The binder covers a surface of a type II toxin-antitoxin system RelE/ParE family toxin from Rhodobacterales that comprises an exposed strand edge and the faces of two helices. Arginines cluster near the strand, while acidic side chains border a hydrophobic patch between the helices.

The target sequence is MPHLRLTRAARTDLREIYAYTYVEWGEQQADSYLDGLEQAMDRVAKGSATIRPLQSKHPNMLKLKQGRHLIVLRETGDDQILVVRVLHERMDIDAHLGGQ

The starting binder, a 93-residue minibinder, is DDLAELLKLFKKMFNGNDEELDFEDFKKFRKLRKRNKPFFKELFKRFMKIISKSGNFRVAPSSMFKAIGNYRLFLQYFEEVMEERRRRRRRRQ

The two are predicted to dock like this:
Amino acid sequence: MPHLRLTRAARTDLREIYAYTYVEWGEQQADSYLDGLEQAMDRVAKGSATIRPLQSKHPNMLKLKQGRHLIVLRETGDDQILVVRVLHERMDIDAHLGGQ
Amino acid sequence: DDLAELLKLFKKMFNGNDEELDFEDFKKFRKLRKRNKPFFKELFKRFMKIISKSGNFRVAPSSMFKAIGNYRLFLQYFEEVMEERRRRRRRRQ
């Protein structure tokens, strides 16, 4: 059963997604959208999610699509998974993962 | 209690020194925040009045969460509210 952790960058991404969604559609919709992201990450932690390789300059990165966002993951050890970023599906992923 | 734990998790989520956050703590933060929405909304409303008077932070006319970008001051206020609640409980004994 994978142990899941979130980077500071991923927490910032989630905060910004919540803020944007809250402004655009209100608190209830923002909470519901974040519930979807949380449930997707919960499936990763339980080993029940379909995770695919991220086709990028950054090898060993994995992805999971939820709603309009890609949850970018990296395996960091035995049963250890790190949520590196949560990026909008239309973003240039390599540009946002730079230096990592 | 829930509010003390919420403050702890809020610090981890928004202004913590930890590079990585355990996903179980993220889930607990969201659960406790939802369970305590009236307290959190009132806390934020009072905070916004304080920073408007002090001139330390300009209130965003159309976005509550742009004002939340001043997280250090908000966490300090939250901590002061919790300390005041603990002092009031001790006096009643």

All structures here are computed, and every statement about binding rests on a prediction of the interface, not a measurement. Each step makes one or more swaps in the template, the best binder so far. At the outset, binder residues 19 to 23 pair with the target's strand, binder helix 2 lies along target residues 31 to 42, and helix 4 reaches target Tyr18 and Ala19.

## Step 1: Lys45Glu/Met64Leu/Ile68Met

The swaps replace Lys45 in binder helix 3 and Met64 and Ile68 in helix 4, none of which touches the target steadily. In the template, they seem inconsequential for predicted binding. Only Met68 reaches the target, grazing its Arg15, so there is probably little to gain or lose.

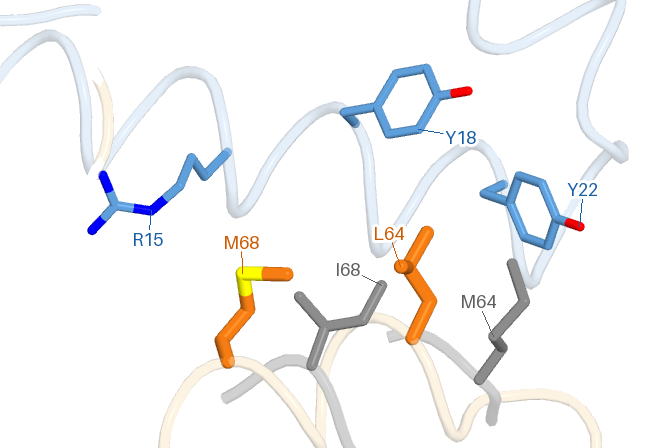
Ile68Met and Met64Leu near target Arg15, Tyr18 and Tyr22, with old side chains gray, new ones orange and target residues blue. Dashes in these pictures mark polar contacts in a single prediction; the discussion ignores those that don't recur across predictions.

## Step 2: Lys27Ala/Arg30Met/Tyr71Pro

In binder helix 2, Lys27 forms a salt bridge with target Asp42, and Arg30 with target Asp35 and Glu38. Tyr71, in helix 5, has no steady contact. With these swaps, predicted binding falls far below the template's, and the binder cannot be placed reliably. Removing two positive charges from an acidic face is a plausible cause, although proline could also disrupt helix 5.

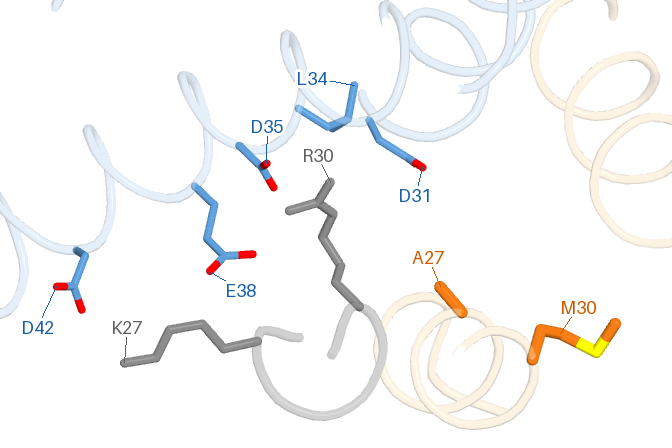
Arg30Met and Lys27Ala, laid onto the template's pose, with target Asp31, Leu34, Asp35, Glu38 and Asp42.

## Step 3: Phe14Leu/Met64Leu/Tyr71Glu

Phe14, in binder helix 1, rests against target Arg15, while Met64 and Tyr71 have no lasting partners. If these swaps are made, predicted binding stays put. Leu14 only brushes Arg15, but Glu71 forms a salt bridge with it, and Leu64 meets target Tyr18, Ala19 and Tyr22. Binder Phe26 trades target Glu38 and Met41 for Leu6. The gains and losses may cancel.

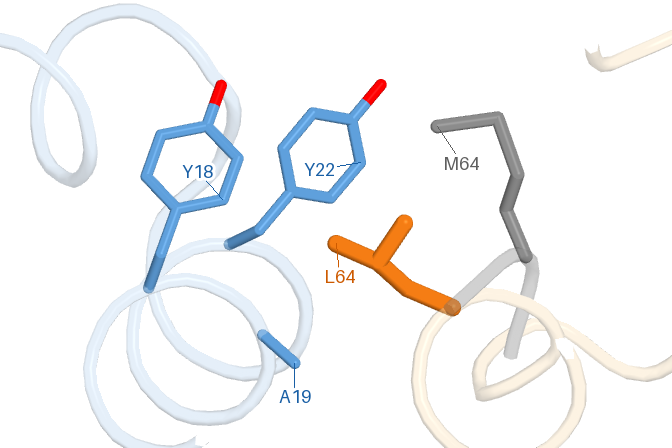
Met64Leu beside target Tyr18, Ala19 and Tyr22.

## Step 4: Phe65Met

Here Phe65Met is examined, at a helix 4 position lying against target Tyr18 and Ala19. Modelled binding is essentially unaffected. Methionine keeps only the Ala19 contact, suggesting that a flexible hydrophobic chain can stand in for the ring in this template.

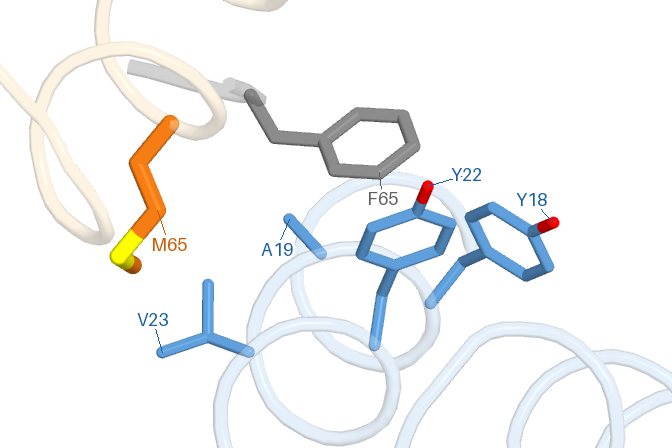
Phe65Met with target Tyr18, Ala19, Tyr22 and Val23.

## Step 5: Asp22Gln/Arg33Thr/Tyr71Gln

Asp22, in the binder's strand, hydrogen-bonds to target His3. Arg33, in helix 2, hydrogen-bonds to target Tyr18 and pairs with Asp31, while Tyr71 has no steady partner. The variant's predicted affinity is on a par with the template's. Gln22 now leans on target Arg5, Gln71 skims Arg15, and Thr33 makes no lasting contact. The original polar contacts therefore appear dispensable in this combination.

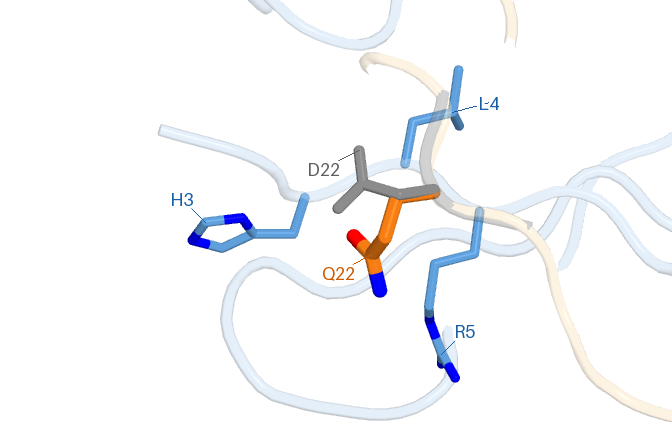
Asp22Gln beside target His3, Leu4 and Arg5.

## Step 6: Asp18Glu

Asp18, in the binder loop before the strand, hydrogen-bonds through its backbone to target Arg11. On this prediction, Asp18Glu would leave binding about the same. Glu18 keeps that bond and adds one to target Arg8. Both use its backbone, which may be why side-chain length matters little.

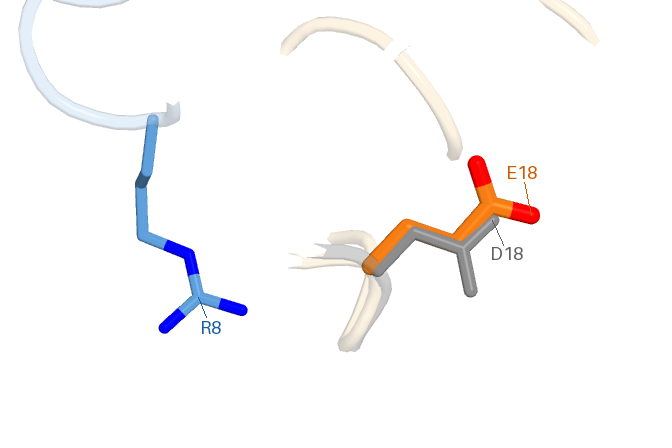
Asp18Glu beside target Arg8.

## Step 7: Lys27Tyr/Lys34Arg/Ser63Trp

Binder Lys27 and Lys34 form salt bridges with target Asp42 and Asp35, respectively, while Ser63 in helix 4 has no steady contact. Together the swaps seem strongly unfavorable to predicted binding, and no dependable complex emerges. Arg34 preserves its charge, so the lost charge at 27 or the bulk of tryptophan at 63 is a likelier cause, though neither is isolated.

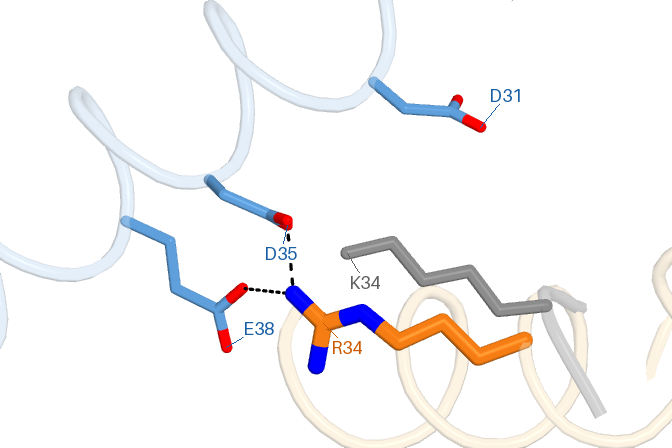
Lys34Arg with target Asp31, Asp35 and Glu38.

## Step 8: Phe14Arg/Glu19Leu/Arg30Pro

Binder Phe14 lies against target Arg15, Glu19 pairs with target Arg8, and Arg30 spans target Asp35 and Glu38. With these swaps, computed binding drops far below the template's, and the binder's position becomes uncertain. Each could contribute: Arg14 brings like charges together, Leu19 cannot form a salt bridge, and Pro30 removes a charge while probably distorting helix 2.

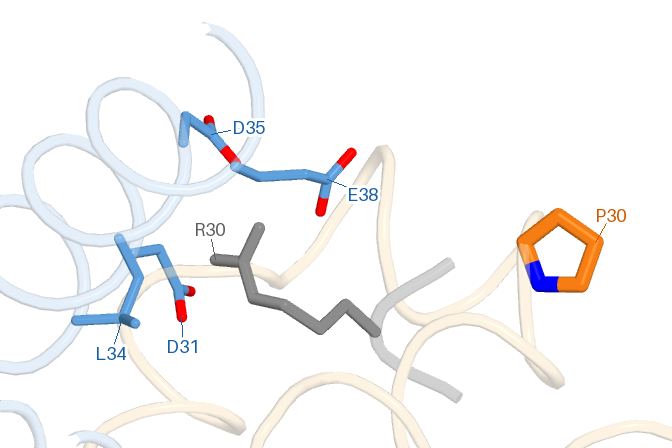
Arg30Pro, laid onto the template's pose, with target Asp31, Leu34, Asp35 and Glu38.

## Step 9: Glu19Asp

Binder Glu19 holds target Arg8 through both a backbone hydrogen bond and a salt bridge. If it is shortened to aspartate, predicted binding holds steady. The backbone bond survives and the salt bridge does not, suggesting that the latter adds little.

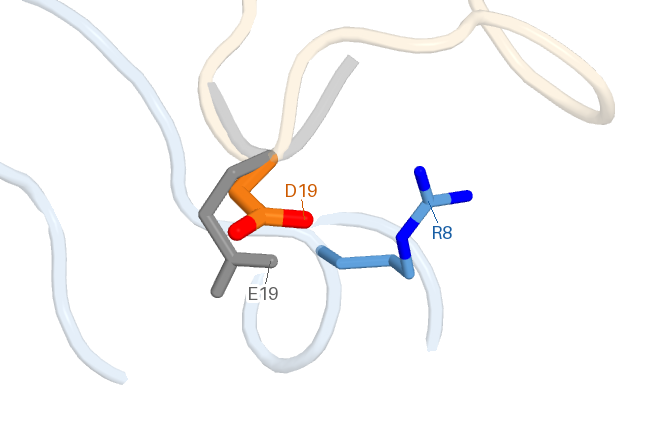
Glu19Asp beside target Arg8.

## Step 10: Arg33Lys/Pro61Ala/Ile68Met

Here Arg33Lys/Pro61Ala/Ile68Met is examined. Binder Arg33 engages target Tyr18 and Asp31, whereas Pro61 and Ile68 in helix 4 touch nothing steadily. Predicted binding is enhanced, and this variant becomes the template.

Lys33 keeps the hydrogen bond to Tyr18, Ala61 grazes target Val23, and Met68 has no steady contact. Binder Arg58, also in helix 4, newly meets target Val23 and forms a salt bridge with Glu24. Replacing proline may let this helix settle differently against the target, but no single swap can be credited.

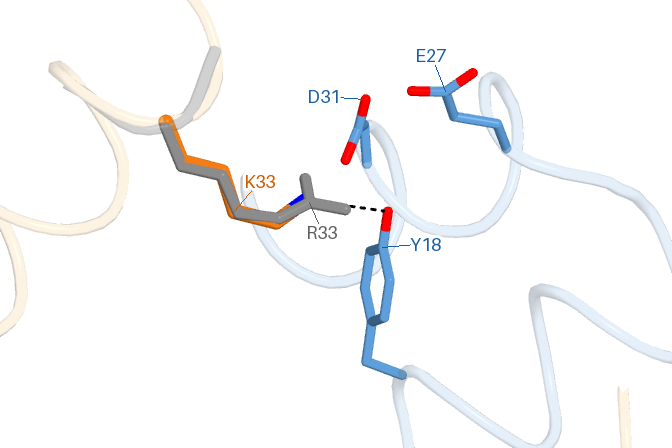
Arg33Lys with target Tyr18, Glu27 and Asp31.

## Step 11: Phe23Met/Lys37Gln/Lys41His

Phe23, at the start of binder helix 2, sits among target Leu4, Leu6, Glu38, Met41 and Asp42. In helix 3, Lys37 pairs with target Asp31, while Lys41 now has no steady partner. The variant shows a large loss of predicted affinity and no reliable placement. Methionine may fill the ring's pocket poorly, although the lost lysines could share responsibility.

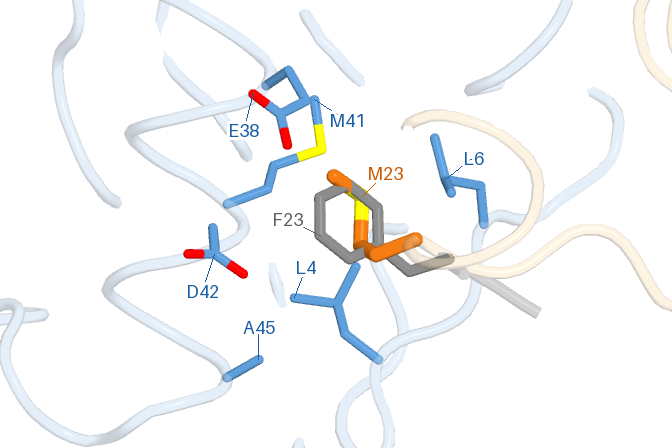
Phe23Met with target Leu4, Leu6, Glu38, Met41, Asp42 and Ala45.

## Step 12: Arg58Trp

Binder Arg58 rests on target Val23 and pairs with Glu24. On this prediction, Arg58Trp would make binding weaker. Tryptophan keeps the Val23 contact but cannot form the salt bridge, and a large neutral ring may suit this acidic spot less well than a flexible, charged chain.

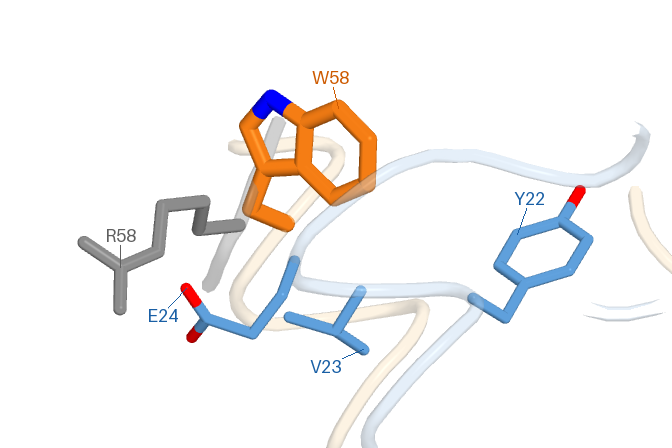
Arg58Trp beside target Tyr22, Val23 and Glu24.

## Step 13: Phe23Ile

This swap changes only binder Phe23, in the pocket lined by target Leu4, Leu6 and Met41. It seems highly unfavorable to predicted binding, leaving no convincing complex. Hydrophobicity alone thus appears insufficient, as the shorter, branched isoleucine probably cannot reproduce the fit of a flat ring.

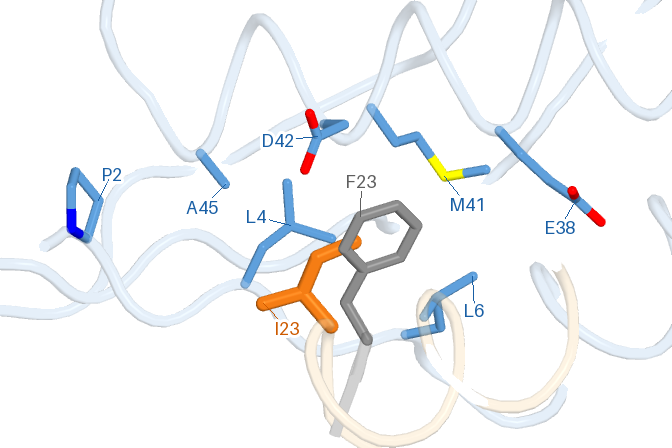
Phe23Ile with target Pro2, Leu4, Leu6, Glu38, Met41, Asp42 and Ala45.

## Step 14: Asn17Ala

Asn17, in the binder loop, only brushes target Arg8. With Asn17Ala, predicted binding rises above the template's, and the swap is carried forward. Alanine touches Arg8 just as lightly, so local contacts do not explain the gain. Farther away, binder Met64 gains a contact with target Tyr22, while Arg58 loses its salt bridge to target Glu24, which suggests that this bridge is not essential.

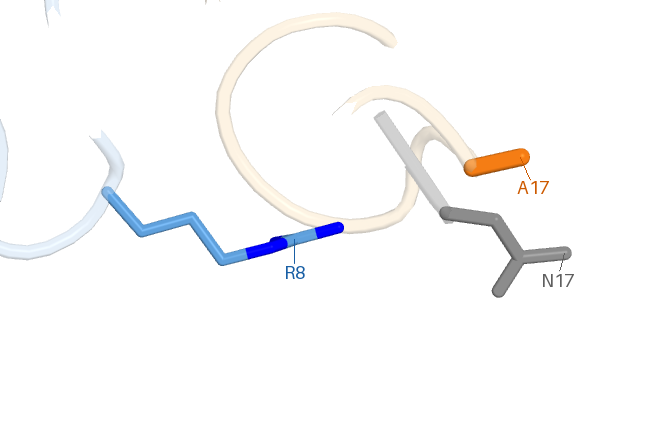
Asn17Ala beside target Arg8.

## Step 15: Met64Leu

Binder Met64 now lies against target Ala19, Tyr22 and Val23. If it becomes leucine, predicted binding goes down sharply. Leu64 has no steady contact, and several backbone hydrogen bonds to target Arg8 and Arg11 disappear. The same swap was tolerated within steps 1 and 3, when Met64 was not engaged. Methionine's reach and flexibility probably matter only once helix 4 sits in its present position.

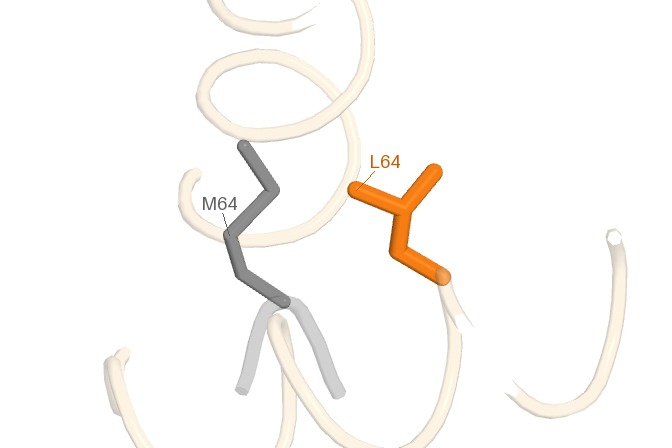
Met64Leu, with the old binder laid onto the new pose and no target residue close enough to be drawn.

## Step 16: Phe23Tyr

Here Phe23Tyr is examined, adding a hydroxyl to the binder ring that sits among target Leu4, Leu6 and Met41. Computed binding is greatly diminished. Tyr23 hydrogen-bonds to target Asp42 and the backbone of Glu38, but no longer rests against Leu6. The pocket probably accommodates the extra polar group poorly, and the new bonds do not appear to compensate.

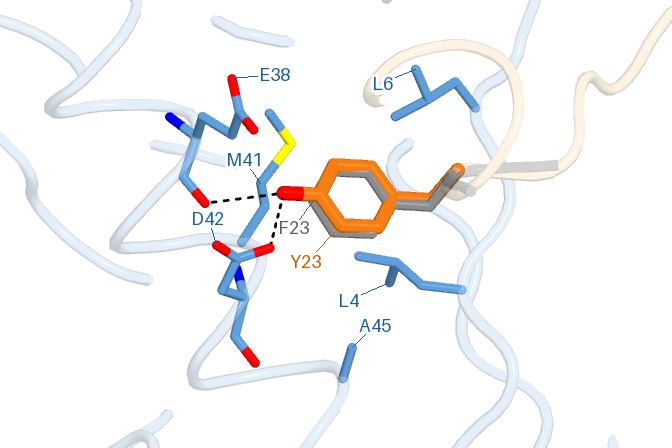
Phe23Tyr with target Leu4, Leu6, Glu38, Met41, Asp42 and Ala45.

## Step 17: Arg30Met/Glu42Asp/Phe65Ala

Binder Arg30 pairs with target Asp35 and Glu38, and Phe65 now covers target Thr12, Arg15 and Glu16. Binder Glu42, in helix 3, has no steady contact. The variant shows a loss of predicted affinity. Met30 lies against target Leu34, Asp35 and Glu38 without salt bridges, and neither Ala65 nor the binder's Asp42 makes a lasting contact. The missing charge, the missing ring or both could be responsible.

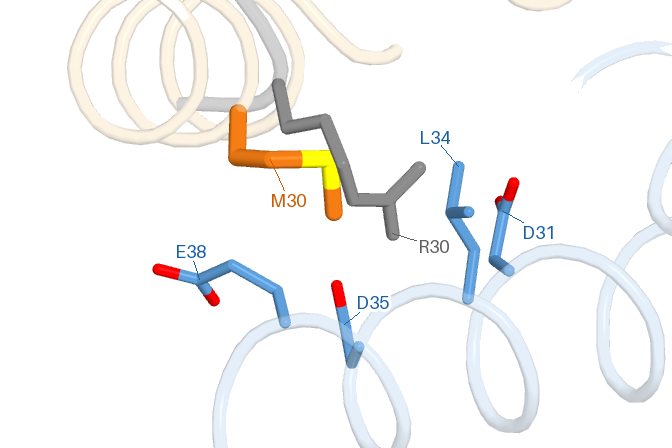
Arg30Met with target Asp31, Leu34, Asp35 and Glu38.

## What the target asks of a binder

The best design is the template from step 14, which carries Asn17Ala/Arg33Lys/Pro61Ala/Ile68Met. It is predicted to bind better than the starting binder, with a confidently modelled interface.

Its sequence is DDLAELLKLFKKMFNGADEELDFEDFKKFRKLKKRNKPFFKELFKRFMKIISKSGNFRVAASSMFKAMGNYRLFLQYFEEVMEERRRRRRRRQ

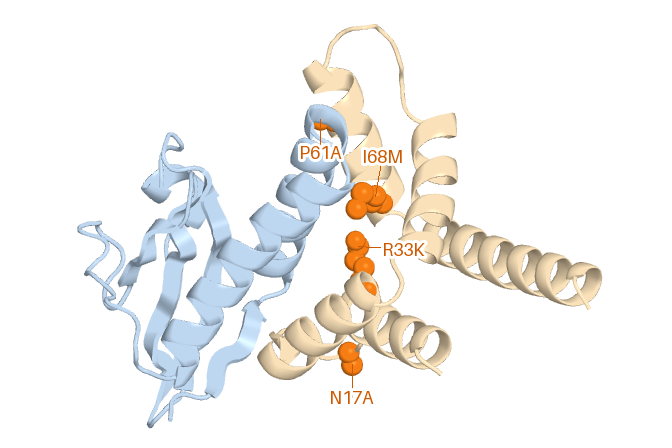
The whole final complex, with the target pale blue, the binder pale orange and side chains that differ from the start as orange spheres.

The predictions most clearly favor phenylalanine at binder position 23, in the pocket formed by target Leu4, Leu6 and Met41. Isoleucine and tyrosine each fare far worse. Beside it, binder residues 19 to 23 pair with the target through their backbones, and the side chains at 18, 19 and 22 tolerate the similar polar replacements tried.

Along the target's acidic helix, the predictions favor keeping Lys27 and Arg30. Every variant lacking either fares worse, although each also carries other swaps.

Against target Arg15 through Val23, they favor hydrophobic side chains on binder helix 4, above all Met64, with Phe65 and Met68 alongside. Arginine is preferred to tryptophan at 58 and alanine to asparagine at 17, while Lys33, Ala61 and Met68 are supported only as a set. The predictions argue against altering Phe23 or stripping positive charge from 27 and 30, and probably against new prolines in helices. They also caution against assuming that a swap tolerated in one template, such as Met64Leu, remains harmless in the next.